Student: The target is a HEPN domain-containing protein, with this sequence: MEQNRTNKTLKWCFKIKNGLKAVEPNERLSKSYLEEAKSSLARAEKDFQEGDLLWASVVIYYSDYYALYSFLQRIGLKCENHACSISAVKYLLGEEKTKIINEHKDKRIDAQYYMKIGKEEEIEEMLKEAKEFVSMFDGIVSDINDEEVQAYRDAMIPNDKATANEQSNAKANNED

The starting design is a 70-residue minibinder: MSEIAKKIKRELEAAAKLVAKEKTGDEFWNKLDKAVMEFLRAREKLSPDEQRIIKEALLSIFIGPAKLRQ

In silico complex, binder last:
């Protein structure tokens, strides 16, 4: 994904009804989502041990997503669209920080549409990867300070820029 | 059923209707993701029967697409 396409995707994500929205940064809610990530991962491991491989693979993705979403809450972005949430984190933290969740998202699709339920070894590896992913975001969220929060918000939520763009578009349409 | 369980079940049924129409793009995934996340967050407040009903509805979504592609 090119930087220019990422910027167009993010502009679209801020416009759609269930997309990205600026909210107040919320450290308490962020920590709550991290705890949900850890709880969901523990459930996925239990499902795996009980032989419920399909359900385990599904829950693993949502563990990753809760951890990623905790970062969004820490910096004050609300989003109901998973693709938009992941795109925002990719833009702010880089592609490497979203590699694991995208791989797990693909595995969930394979299980649902192709009945390619992963082997025990594959699900076990996904559990290891999810633990790494949750731990990585726990560290990111724990280390971030208020100046960094503001820098992320400035990169994503330029209030004057958004208003100016709407006014410029309206004037351009009228003059055309 | 509790209001939370009814809401989750409606979201799963909406996703299932999209699968039945073979419309499994972003709208389907957004509805499915929303329902599953609400289930995972609410699970401690759901009765065992409510959890079973929701899991059964979710599993039918997972199996349905595979049958349609075969």
């Amino acid at each position: 994904m090119e930087q220019n396409r990422t910027n167009k995707t993010l502009k679209w994500c801020f416009k759609i009804k269930n997309g990205l929205k600026a909210v107040e940064p919320n450290e308490r809610l962020s920590k709550s989502y991290l705890e949900e990530a850890k709880s969901s991962l523990a459930r996925a491991e239990k499902d795996f041990q009980e032989g419920d491989l399909l359900w385990a693979s599904v829950v693993i993705y949502y563990s990753d997503y809760y951890a990623l979403y905790s970062f969004l809450q820490r910096i004050g972005l609300k989003c109901e669209n998973h693709a938009c949430s992941i795109s925002a984190v990719k833009y702010l933290l880089g592609e490497e920080k979203t590699k694991i969740i995208n791989e797990h998202k693909d595995k969930r699709i394979d299980a649902q549409y192709y009945m390619k339920i992963g082997k025990e070894e594959e699900i076990e590896e996904m559990l290891k990867e999810a633990k790494e992913f949750v731990s990585m975001f726990d560290g990111i969220v724990s280390d971030i300070n208020d100046e960094e929060v503001q820098a992320y918000r400035d990169a994503m939520i330029p209030n004057d820029k958004a208003t100016a763009n709407e006014q410029s578009n309206a004037k351009a349409n009228n003059e055309d | 059923m509790s209001e939370i369980a009814k809401k989750i079940k409606r979201e799963l049924e909406a996703a299932a209707k999209l699968v039945a129409k073979e419309k499994t793009g972003d709208e389907f995934w957004n509805k499915l993701d929303k329902a599953v996340m609400e289930f995972l967050r609410a699970r401690e407040k759901l009765s065992p029967d409510e959890q079973r009903i929701i899991k059964e509805a979710l599993l039918s979504i997972f199996i349905g697409p595979a049958k349609l592609r075969q």

Where does it sit on the target?

Tutor: Its second and third helices lie against a mostly helical site. There the target offers the aromatic residues W55, Y62, Y66 and Y113 and the aliphatic L54, V58 and I109, alongside polar groups such as E36, R43, H82 and R108. All structures and binding effects here come from computation rather than measurement. Each variant is compared with its parent, the best design so far.

Student: Binder F39, in helix 2, rests against target W55. What does F39M do?

Tutor: Predicted affinity increases, and this variant becomes the parent. M39 still touches W55, while the binder shifts its position. Flexible methionine may allow a better fit, though the contacts alone don't explain the gain.

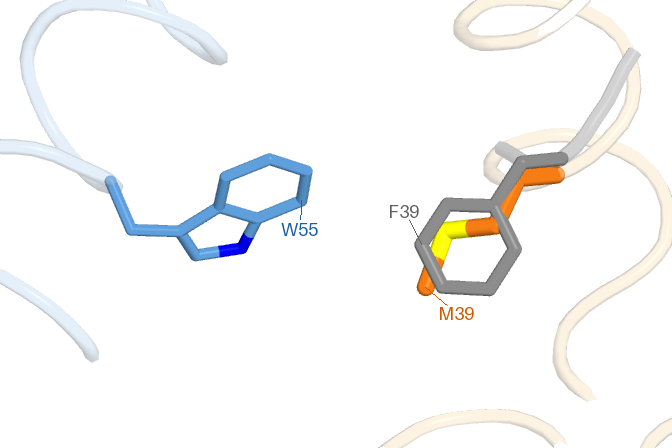
F39M beside target W55, with the old side chain in gray, the new one in orange and the target in blue. Here and below, any dashes link polar atoms that lie close in one sampled model; the description keeps to bonds found in a majority of the models.

Student: Binder L40 touches target V59 and Y62. What about L40E?

Tutor: It is predicted to be strongly deleterious, so L40 stays. E40 forms a salt bridge with target R43 and still reaches V59, but loses Y62. The salt bridge probably cannot repay the cost of putting a charge where leucine covers a hydrophobic surface.

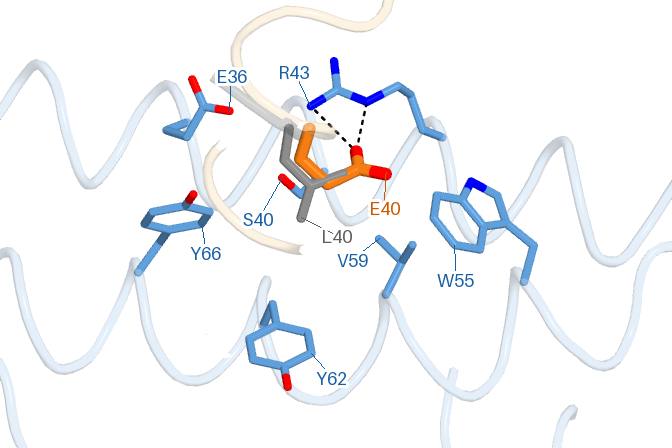
L40E among target R43, V59 and Y62.

Student: Binder D33 hydrogen-bonds to target Y62 and H82 and makes a salt bridge with R108, while binder F62 lies against target V58 and R108. How do D33W and F62L fare together?

Tutor: Predicted affinity decreases sharply, and neither change is kept. The binder has no reliable placement, so there are no new contacts to describe. Bulky tryptophan plausibly disrupts the aspartate's polar network, but the smaller leucine could also contribute.

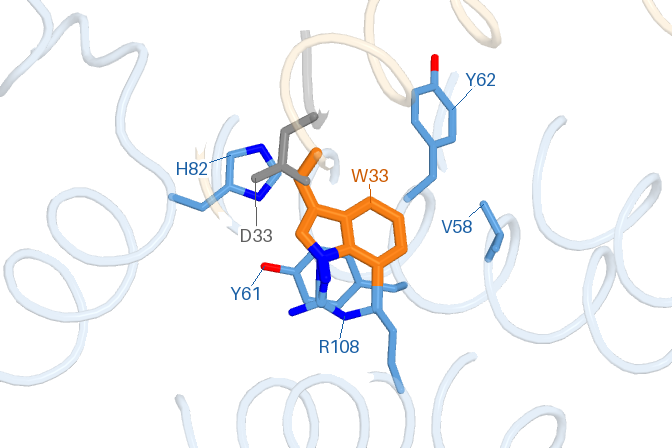
D33W near target Y62, H82 and R108.

Student: Take L40R with I63V. Binder L40 still meets target V59 and Y62, and binder I63 only grazes target Q112.

Tutor: This pair is predicted to be highly deleterious, and the parent stands. The modelled complex is too uncertain to read. Since glutamate also fares badly at position 40, I suspect charge is unwelcome there, although the effect of I63V isn't separated out.

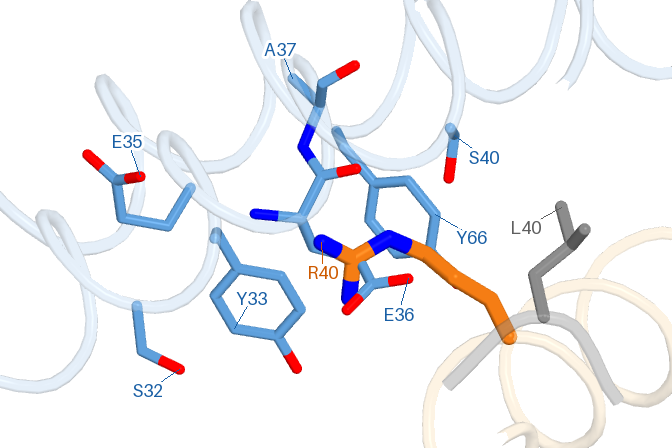
L40R laid onto the parent's pose, near target Y33, E36 and Y66.

Student: In helix 3, binder L58 leans on target W55. What happens with L58R?

Tutor: There is a large decrease in predicted affinity, so the change is dropped. R58 still meets W55, but the binder moves. Its L59 loses target L54, and its F62 trades target R108 for A111 and M115. A long, charged side chain may fit this hydrophobic patch only by displacing its neighbours.

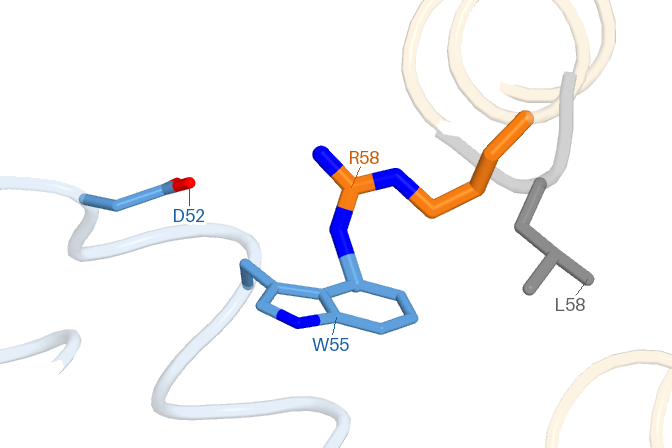
L58R beside target D52 and W55.

Student: Binder R41 lies against target Y33, E36 and Y66. What if R41E reverses its charge?

Tutor: That is predicted to be beneficial, and E41 is carried forward. It gives up Y33, stays against E36 and Y66, and adds a hydrogen bond to Y66. A tyrosine hydroxyl is a good donor for a carboxylate, which may explain the gain. Charge alone would suggest the opposite result, with target E36 so close.

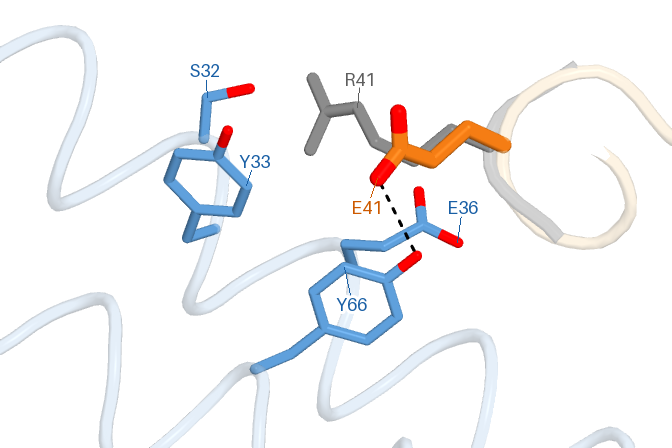
R41E with target Y33, E36 and Y66.

Student: Binder M39 and L58 both touch target W55. How does M39F with L58I compare?

Tutor: Predicted affinity increases, giving a parent with F39, E41 and I58. Both new side chains contact W55, while binder R43 loses its salt bridge to target E36 and its hydrogen bond to target S39. Those contacts don't account for the improvement. Since methionine wins at position 39 in the earlier setting, isoleucine may be helping, but the preference could also depend on the surrounding residues.

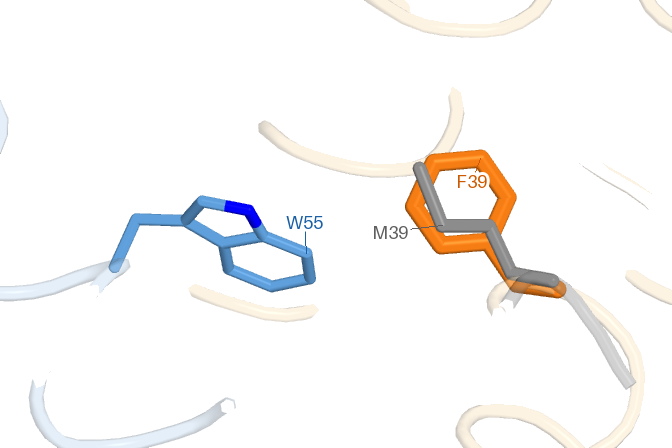
M39F against target W55.

Student: What about D33L alone, at the binder aspartate that links target Y62, H82 and R108?

Tutor: It is predicted to be severely deleterious, and D33 stays. No dependable arrangement of the complex emerges. Leucine is roughly similar in shape to aspartate, but its side chain makes neither hydrogen bonds nor salt bridges, so the likely problem is the loss of polar pairing.

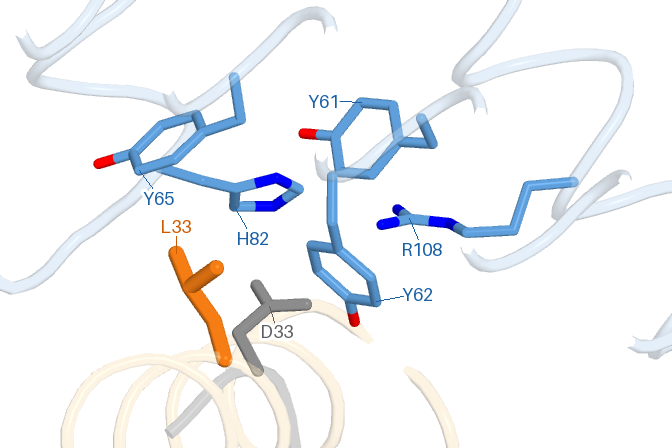
D33L among target Y62, H82 and R108.

Student: Binder I58 now sits against target W55. What does I58P do?

Tutor: Predicted affinity decreases steeply, leaving the parent in place. P58 hardly reaches W55 and the binder shifts, with its L59 losing W55 and its F62 losing target R108 and I109. New polar contacts from binder R43 and Q51 evidently don't compensate. Proline lacks a backbone amide hydrogen and probably distorts helix 3.

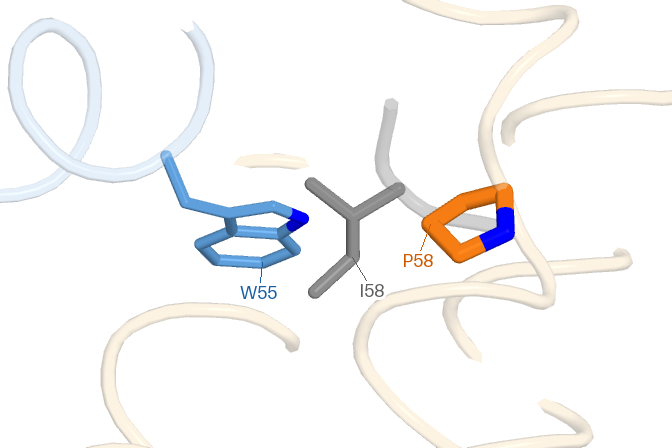
I58P next to target W55.

Student: And I58W, at that same contact with target W55?

Tutor: This is predicted to be deleterious, though less so than proline, and I58 remains. W58 reaches target L54, W55, V58 and Q112, but the binder repositions. Despite some gains elsewhere, its L59 loses target L54 and W55, and its F62 loses target V58. The large ring seems to make its contacts at its neighbours' expense.

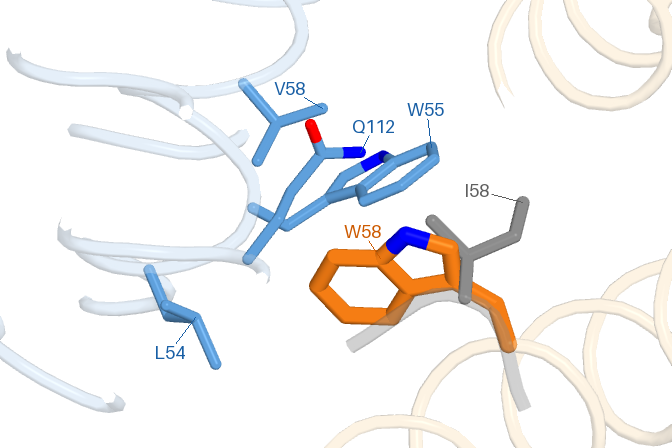
I58W with target L54, W55, V58 and Q112.

Student: Binder P65, in helix 3, has no consistent contact with the target. How does P65I fare?

Tutor: Predicted affinity increases, and I65 joins the parent. It settles against target I109. Binder F62 gains target Q112, binder A66 gains target Y113, and binder N30 hydrogen-bonds to target N81, although binder I63 loses target L54. The benefit could come from the added hydrophobic contact, from a more regular helix without proline, or from both.

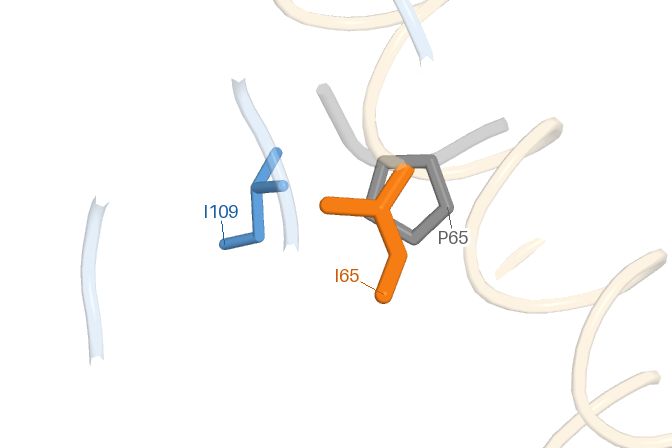
P65I beside target I109.

Student: Binder W29 lies on target R108 and I109, and binder D33 still bonds to target Y62, H82 and R108. What about W29D with D33I?

Tutor: The combination is predicted to be strongly deleterious and is discarded. The binder cannot be placed with any certainty. Isoleucine presumably shares leucine's inability to make the polar bonds at position 33. Losing the tryptophan's broad surface may add to the damage, but this variant can't tell us.

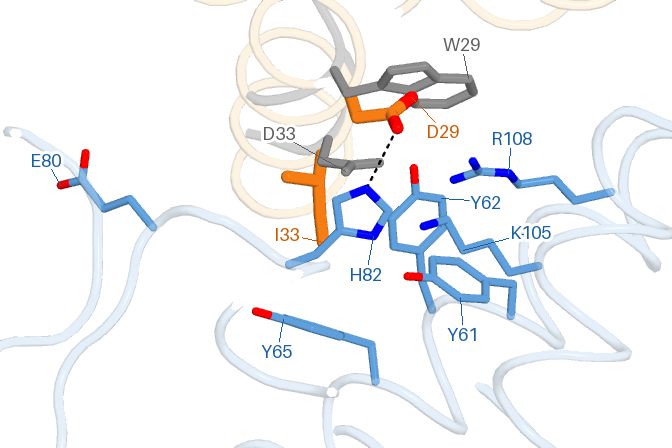
W29D and D33I near target Y62, H82 and R108.

Student: Suppose D33N alters that same polar contact, along with D26E, where binder D26 touches target W12.

Tutor: Together they are predicted to be neutral, so the parent is retained. E26 keeps W12 and hydrogen-bonds to target N81. N33 hydrogen-bonds to target Y62 and R108 and still touches H82, without the salt bridge. Elsewhere, binder N30 loses its bond to N81, and binder R69 its salt bridge to target D110. A small hydrogen-bonding residue may be enough at position 33, unless E26 is masking a cost.

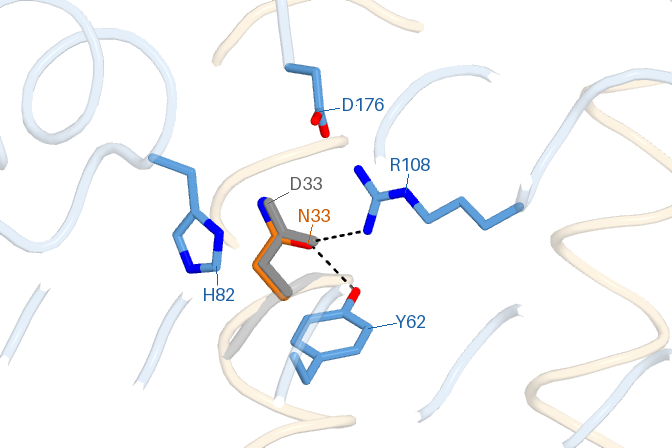
D33N with target Y62, H82 and R108.

Student: Binder Q70, at the tip of the chain, contacts target Y113. What does Q70L do?

Tutor: Predicted affinity is about the same, and Q70 stays. L70 only brushes Y113, which suggests that this terminal contact contributes little.

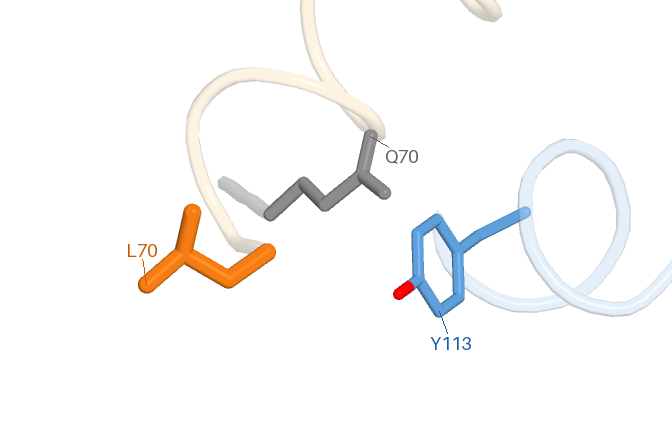
Q70L beside target Y113.

Student: And D26Y, where the binder's aspartate meets target W12?

Tutor: It is predicted to be neutral and isn't adopted. Y26 touches target W12 and I16, and binder N30 gains packing against target N81. The added contact brings no clear benefit, perhaps because it lies at the edge of the interface.

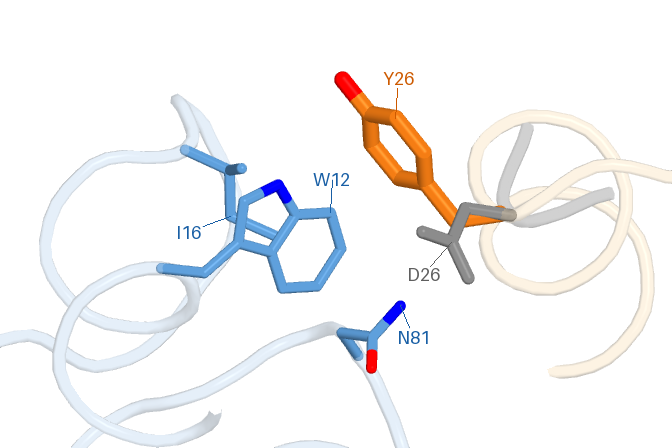
D26Y near target W12, I16 and N81.

Student: Which design comes out best overall?

Tutor: The one carrying R41E, L58I and P65I, with position 39 back at its original phenylalanine. Its predicted affinity is much higher than the starting design's, and its interface is modelled with confidence.

Its sequence is: MSEIAKKIKRELEAAAKLVAKEKTGDEFWNKLDKAVMEFLEAREKLSPDEQRIIKEAILSIFIGIAKLRQ

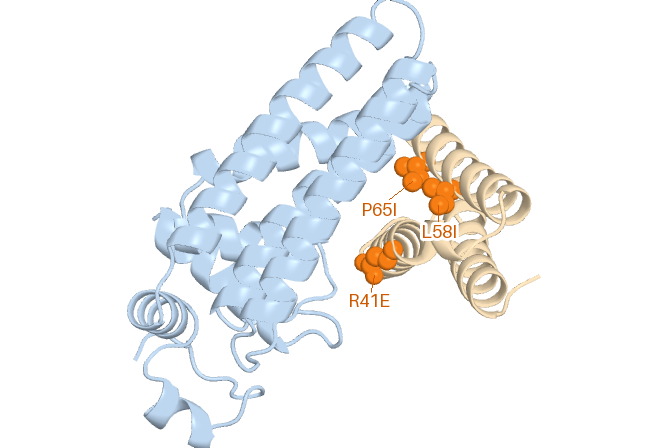
The whole final complex, with the target in pale blue, the binder in pale orange and the side chains that differ from the start as orange spheres.

Student: So what does this target want from a binder?

Tutor: On helix 2, the predictions favor a small polar residue at position 33, facing target Y62, H82 and R108: aspartate, or possibly asparagine. They also favor leucine at 40 against target Y62, and glutamate at 41 to accept a hydrogen bond from target Y66. At 39, either phenylalanine or methionine can cover target W55.

On helix 3, they favor medium-sized hydrophobic residues, with isoleucine at 58 against target W55 and at 65 against target I109. Binder W29, M37, L59 and F62 supply further packing, though no variant isolates their roles, while positions 26 and 70 appear tolerant.

The choices to avoid, by these predictions, are hydrophobic residues at 33, charge at 40, arginine or tryptophan at 58, and proline at 58 or 65. A new contact is best judged together with what its neighbours lose.